# Varying a nanobody against an Hpt domain-containing protein

The target was an Hpt domain-containing protein from Eubacteriales.

Target sequence: MDQDVFLQQLAKAGVNTEQAIGRFMGNTALFLRFMQRLPEALRFAEIRKALGEQDDENFYMLVHTLKGTAANLAAEELAECAQAILVEYRTSGFKHMHKLDSLLRETELESERLSKVLRNLDGVAENG

Starting nanobody, numbered sequentially along the chain: EVQLVESGGGLVQAGGSLRLSCVASGIISRRPIMAWYRQPPGNERDWVATILRYGTVDADSVKGRFTVSRDNAKNTLYLQMNSLEPEDTATYYCWDTSSEIWGQGTLVTVSS

The two are predicted to dock like this:
């Protein structure tokens, strides 16, 4: 699978690849190296724990970090999911737990969709 | 730019039904998280329902009575409201998370 086809798959998975490559000064290899590490940086288990405990101190910080990490790599759809959580939390705190749970689940599913594309890159690199 | 236009509001008797529409114009994200809110007279704006790629979530006050859906081909969000009560009287707003844009609102009045 060539690099252009892979970049198209990332774009279908919600990444603004043109913007991201611009941020990396046209260095597509560097961008892809950072992108491959994105799933490790999202810390969903810790976010789930903070939600279940209604931990004001950690929940907002962890989701805000997730949004920032996604935005830095132009994973715009993932960042939008995280933003929806932040907006709900700022507006209502933990008042609507079912809504927060649904929004977090949405974010987890979006992350998994992106991770499936990233695993294809690992396979190509290892086989090539 | 995104613009949201709600329609379908009006006067309805208690127990009746209405379907609201929100037409989005302009470029919206491929995966919009959109919502309906309502503002009862003299009160603050209240969340009603949210539509996601993988499902929907409703406020407890409307659960079982209201259904949010969308038609991506028409860039339209819907709110089907059944078993309406006078307490549902409000201006209903459509909201798009990606653009952080509100619609102009459509008034629903439920009479006894």
């Amino acid at each position: 699978m060539d690099q252009d086809v892979f970049l198209q798959q990332l774009a279908k998975a919600g990444v603004n690849t043109e913007q991201a490559i611009g941020r990396f000064m046209g260095n597509t290899a560097l961008f892809l190296r950072f992108m491959q590490r994105l799933p490790e940086a999202l810390r969903f288990a810790e976010i789930r724990k903070a939600l279940g405990e209604q931990d004001d101190e950690n929940f907002y910080m962890l989701v805000h970090t997730l949004k920032g990490t996604a935005a830095n790599l132009a994973a715009e759809e993932l960042a939008e999911c995280a933003q929806a959580i932040l907006v709900e939390y700022r507006t209502s705190g933990f008042k609507h737990m079912h809504k927060l749970d649904s929004l977090l689940r949405e974010t987890e599913l979006e992350s998994e969709r992106l991770s499936k594309v990233l695993r294809n890159l690992d396979g190509v690199a290892e086989n090539g | 730019e995104v613009q949201l236009v709600e329609s379908g509001g009006g006067l309805v008797q208690a127990g009746g039904s209405l379907r609201l529409s929100c037409v989005a114009s302009g470029i919206i994200s491929r995966r919009p998280i959109m919502a309906w809110y309502r503002q009862p007279p003299g009160n603050e704006r209240d969340w009603v329902a949210t539509i996601l790629r993988y499902g929907t979530v409703d406020a407890d006050s409307v659960k079982g009575r209201f259904t949010v859906s969308r038609d991506n081909a028409k860039n339209t969000l819907y709110l089907q409201m059944n078993s309406l009560e006078p307490e549902d009287t409000a201006t209903y707003y459509c909201w798009d998370t990606s653009s952080e844009i509100w619609g102009q609102g459509t008034l629903v009045t439920v009479s006894s």

Every structure here, and every verdict on whether a substitution helped, hurt or preserved binding, came from computation rather than measurement.

## 1. Y54F

Y54F, in CDR2, ranked far lower than the starting design. The tyrosine had packed against target E106 and L109 and made a backbone hydrogen bond to E106, whereas the variant could not be placed reliably on the target. Phenylalanine keeps both ring and backbone, so those contacts did not explain the loss.

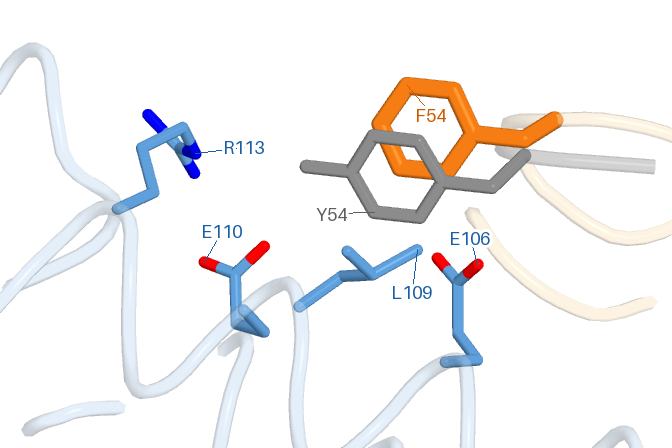
Y54F beside target E106, L109, E110 and R113, with the old side chain gray, the new one orange and target residues blue. Only one of the repeated predictions is pictured each time, with dashes for its possible hydrogen bonds; the text goes by what most predictions agree on, which may be fewer bonds.

## 2. R31A and R53K

Combining R31A in CDR1 with R53K in CDR2 was predicted to impair binding severely. R31 had formed salt bridges with target E77, E106 and E110, while R53 had paired with E77 and made a backbone hydrogen bond to E106. No dependable binding mode remained. Less positive charge facing these glutamates was a plausible cause, but the two substitutions could not be separated.

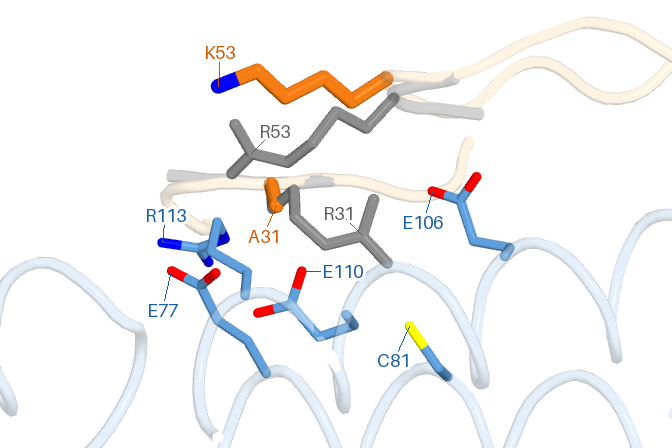
R31A and R53K, laid onto the earlier design's pose, near target E77, E106 and E110.

## 3. R31M

R31M alone also ranked far lower, and its position on the target was uncertain. Methionine is long enough that it might have kept the arginine's packing against target E77, but it cannot form salt bridges. The starting interface therefore seemed to depend on this charge, despite the like-charged target R113 nearby.

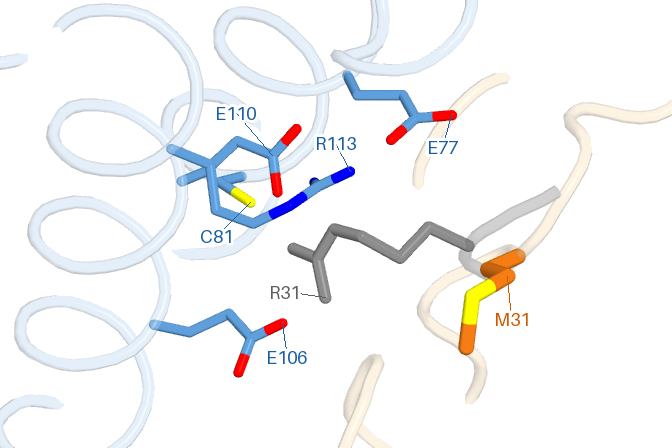
R31M near target E77, E106, E110 and R113.

## 4. L52F and Y54F

A large drop in predicted binding followed the CDR2 pair L52F and Y54F. L52 had rested on target S102 and E106, and Y54 on E106 and L109, but the variant gave no trustworthy complex. Since Y54F had done the same alone, this said little about phenylalanine at 52.

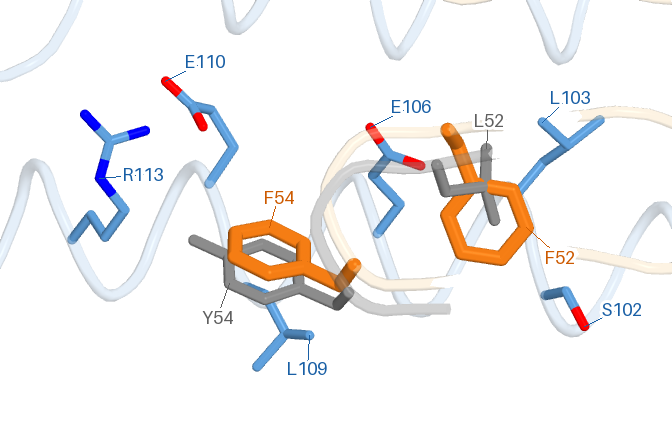
L52F and Y54F beside target S102, L103, E106 and L109.

## 5. L52M

L52M ranked higher and became the working design. Methionine kept the leucine's contacts with target S102 and E106 and also reached L103. Its longer, unbranched side chain probably settled more easily against this nonpolar spot on the helix.

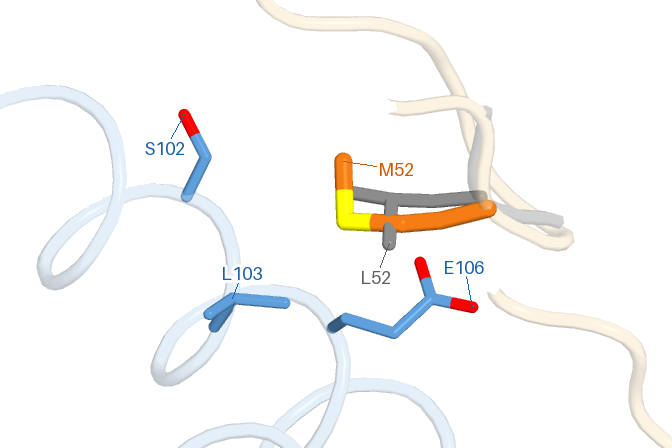
L52M with target S102, L103 and E106.

## 6. S98R

In CDR3, S98R was predicted to improve binding and was carried forward. Serine had only grazed target E80; arginine packed against it and formed a salt bridge with E76. Elsewhere, binder Y54, T97 and E100 gained packing against target E110, E80 and Q83, respectively. Arginine suited the acidic surroundings, though the benefit may have come from this broader settling of the interface.

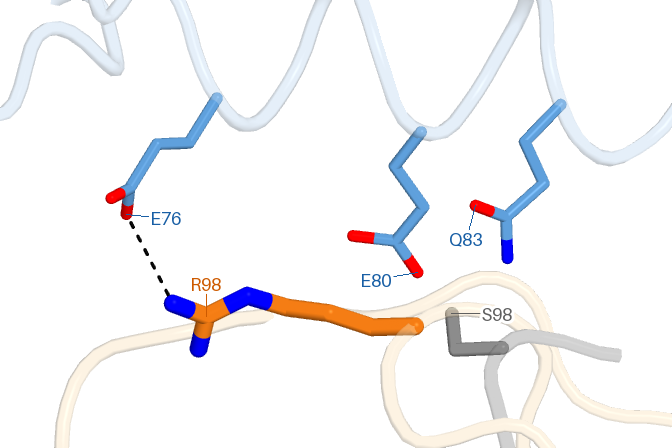
S98R near target E76, E80 and Q83.

## 7. V57D

The CDR2 substitution V57D ranked far below the working design. Valine had packed on target K99 and S102. Aspartate hydrogen-bonded to H98 and S102 but no longer covered K99. Binder W47 gained contact with target H98, while CDR3 lost its E76 salt bridge and some packing on E80 and Q83. The new hydrogen bonds apparently did not repay the cost of putting a charge where a nonpolar side chain had fitted.

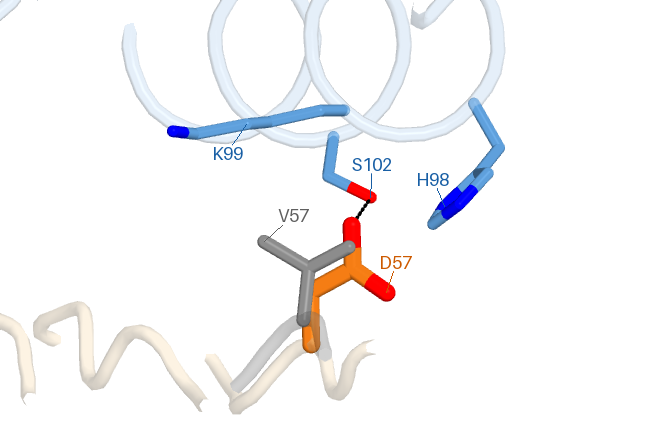
V57D against target H98, K99 and S102.

## 8. T97N and E100Q

Together, T97N and E100Q in CDR3 ranked higher, and both entered the working design. T97 had packed on target E80, Q83 and A84, with a backbone hydrogen bond to Q83. Asparagine kept the A84 contact and hydrogen-bonded to the backbone of E80. At binder position 100, packing on target Q83 gave way to a light touch on Q83 and V87.

Binder I33 lost a backbone hydrogen bond to target E80 and R98 lost its bridge to E76, but binder D96 no longer sat close to the like-charged E80. The new hydrogen bond or reduced repulsion could have helped; neither substitution could be credited alone.

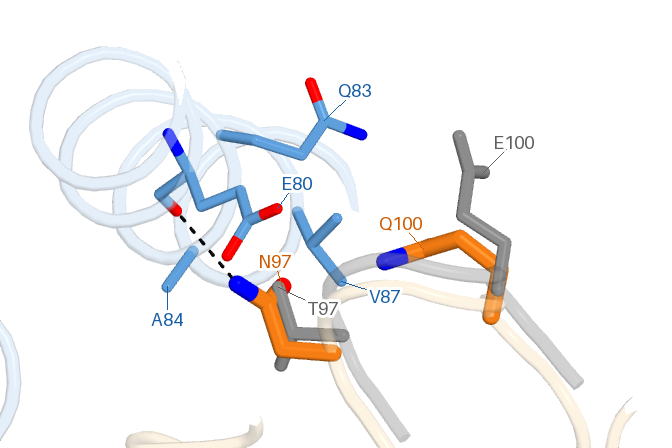
T97N and E100Q along target E80, Q83, A84 and V87.

## 9. R98V

R98V left predicted binding about the same and was not kept. The arginine had by now been packing on target E80 and forming a salt bridge with it, whereas valine scarcely reached it. That bridge evidently contributed little in this design, perhaps because ion pairs exposed to water yield little net benefit.

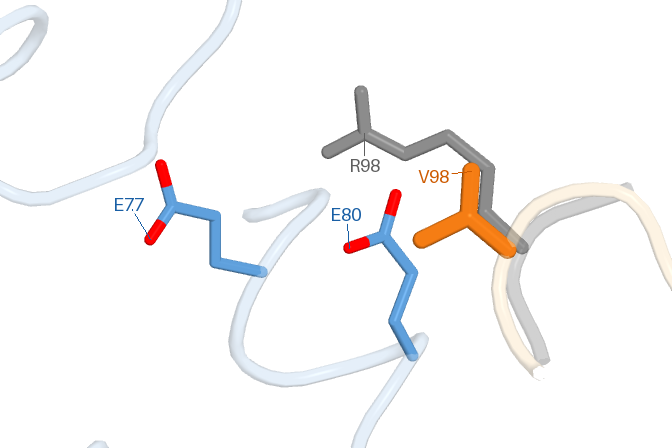
R98V near target E77 and E80.

## 10. V57N

V57N was predicted to impair binding. Valine had lain against target H98, K99 and S102; asparagine hydrogen-bonded to S102 and the H98 backbone but packed only on S102. Binder W47 also lost contact with target H96. As with aspartate, polar bonds seemed a poor exchange for nonpolar packing, even without a charge.

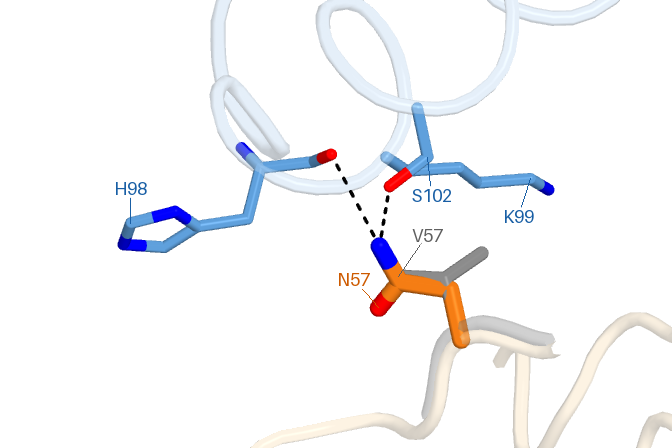
V57N against target H98, K99 and S102.

## 11. Y54R

With Y54R the ranking was essentially unchanged, and tyrosine stayed. Arginine preserved the backbone hydrogen bond to target E106 and the packing on E106 and L109. It added salt bridges with E106 and E110 but came close to target R113, so attraction and repulsion may have offset each other.

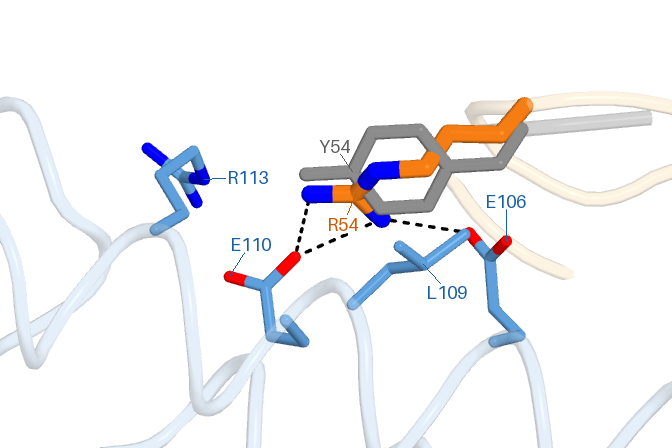
Y54R among target E106, L109, E110 and R113.

## 12. R98I

R98I ranked about level with the working design and was not adopted. Isoleucine packed on target E80 without the salt bridge, while binder R30 picked up a bridge to target E76. Like valine, it suggested that position 98 did not require a charge in this background.

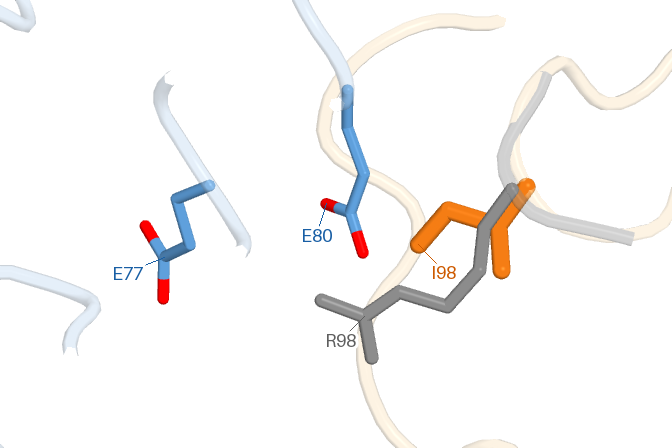
R98I near target E77 and E80.

## 13. Y54S

Predicted binding held steady with Y54S, which was also set aside. Serine gave up the ring's packing on target E106 and L109, kept the backbone hydrogen bond and added a side-chain bond to E106. The ring thus appeared dispensable. Tyrosine, arginine and serine can all donate side-chain hydrogen bonds and phenylalanine cannot, a possible reason for the pattern, although phenylalanine had been tried only in the starting design.

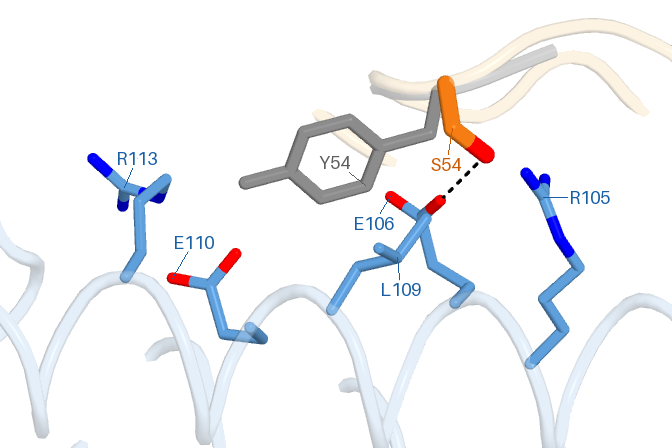
Y54S beside target E106, L109 and E110.

## 14. V57N and Q100E

Pairing V57N with Q100E ranked far lower. Asparagine again traded packing on target H98 and K99 for hydrogen bonding to S102. Glutamate hydrogen-bonded to target Q83, which glutamine had only brushed, and binder R98 regained its bridge to target E76. The drop exceeded that for V57N alone, suggesting that restoring a negative charge opposite an acidic target carried its own cost.

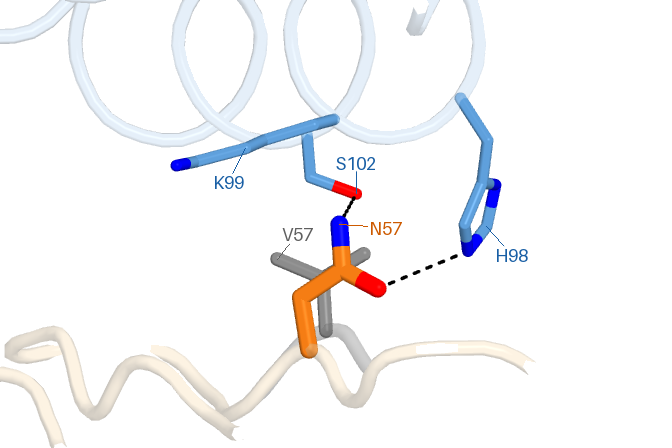
The V57N substitution of this variant, with target H98, K99 and S102.

## 15. A59N

A59N, in CDR2, made no appreciable difference to the ranking and was not retained. A glancing contact with target H98 became an equally faint one with H96, as might be expected at the rim of an interface.

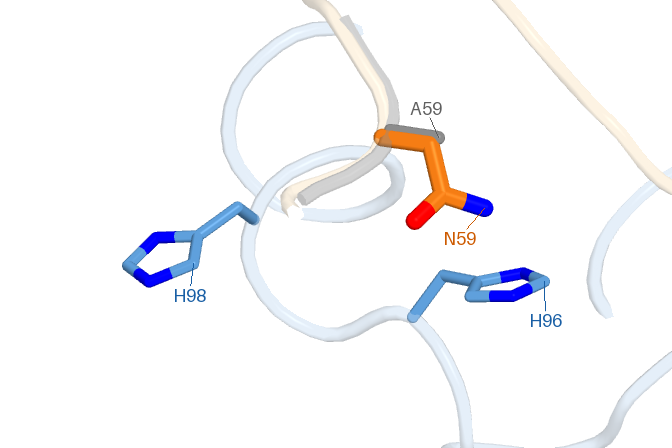
A59N near target H96 and H98.

## 16. T50V and R53N

The CDR2 pair T50V and R53N was predicted to impair binding greatly. T50 had made minimal contact with target K99, whereas R53 had bridged to E77 and E110 and made a backbone hydrogen bond to E106. The variant had no reliable placement. Losing the arginine was the likelier cause, but an effect of T50V on the loop's shape could not be excluded.

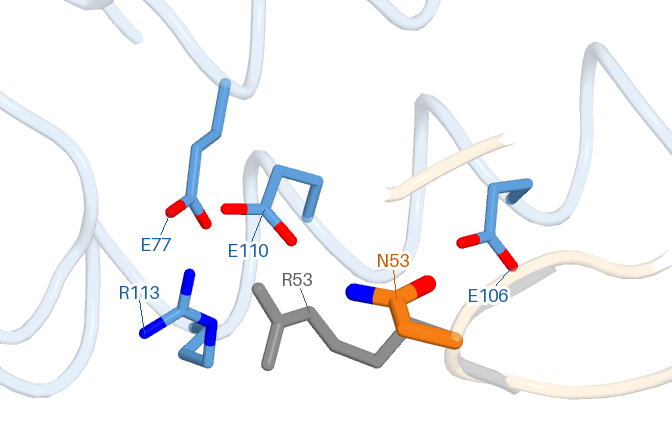
R53N, laid onto the earlier design's pose, near target E77, E106, E110 and R113.

## 17. R30K

R30K in CDR1 ranked much the same, so arginine remained. It had only skimmed target E77 and E80, and lysine made no lasting contact. There was probably little to lose here.

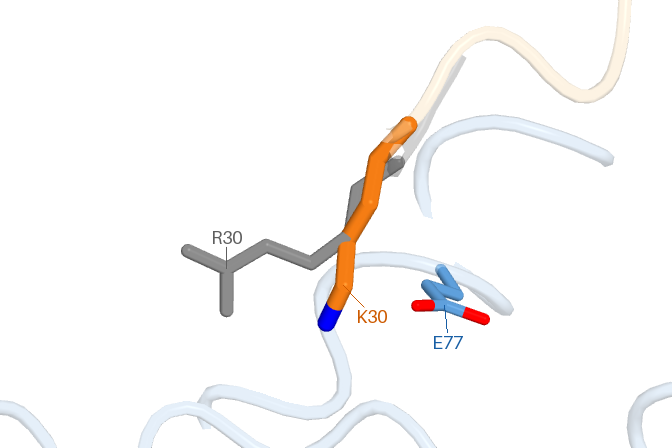
R30K near target E77.

## 18. D58H

D58H in CDR2 was predicted to preserve binding and was not carried forward. Aspartate had made a backbone hydrogen bond to target H98, while histidine had no persistent contact, implying that this bond mattered little.

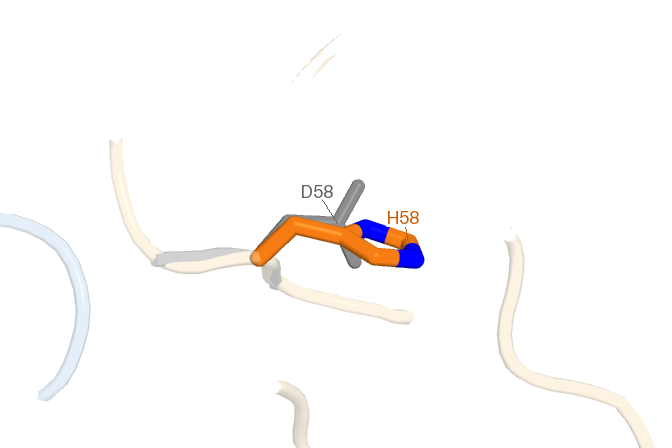
D58H, with no target residue close enough to be drawn.

## The best design and what the target favored

The best design was variant 8, carrying L52M, T97N, S98R and E100Q. It ranked far higher than the start, and its interface was predicted with confidence.

Final sequence: EVQLVESGGGLVQAGGSLRLSCVASGIISRRPIMAWYRQPPGNERDWVATIMRYGTVDADSVKGRFTVSRDNAKNTLYLQMNSLEPEDTATYYCWDNRSQIWGQGTLVTVSS

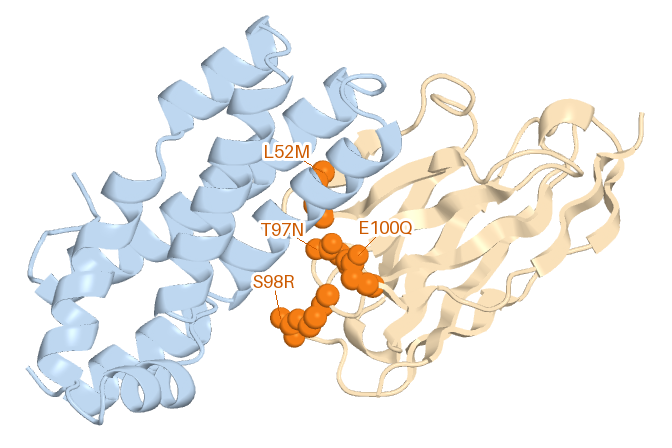
The whole final complex, with the target pale blue, the binder pale orange and the side chains that differ from the start as orange spheres.

The predictions favored positive charge facing the target's acidic cluster of E77, E106 and E110. Binder R53 supplied it in the final model, though it was never varied alone. R31 appeared critical in the starting design but was not among the main final contacts. Extra charge at 54 brought no gain.

Beside that cluster, they favored nonpolar packing: methionine at 52 against target S102, L103 and E106, and valine at 57 against H98, K99 and S102. CDR3 ranked best with N97 bonded to the target's E80 backbone and a neutral Q100, while position 98 then accepted arginine, valine or isoleucine. Binder I33, W47 and W95 packed on the target and Y37 hydrogen-bonded to its K99, but none of these was varied.

The changes to avoid, by these predictions, were aspartate or asparagine at 57, phenylalanine at 54, removal of the arginines at 31 and probably 53, and probably a return to glutamate at 100.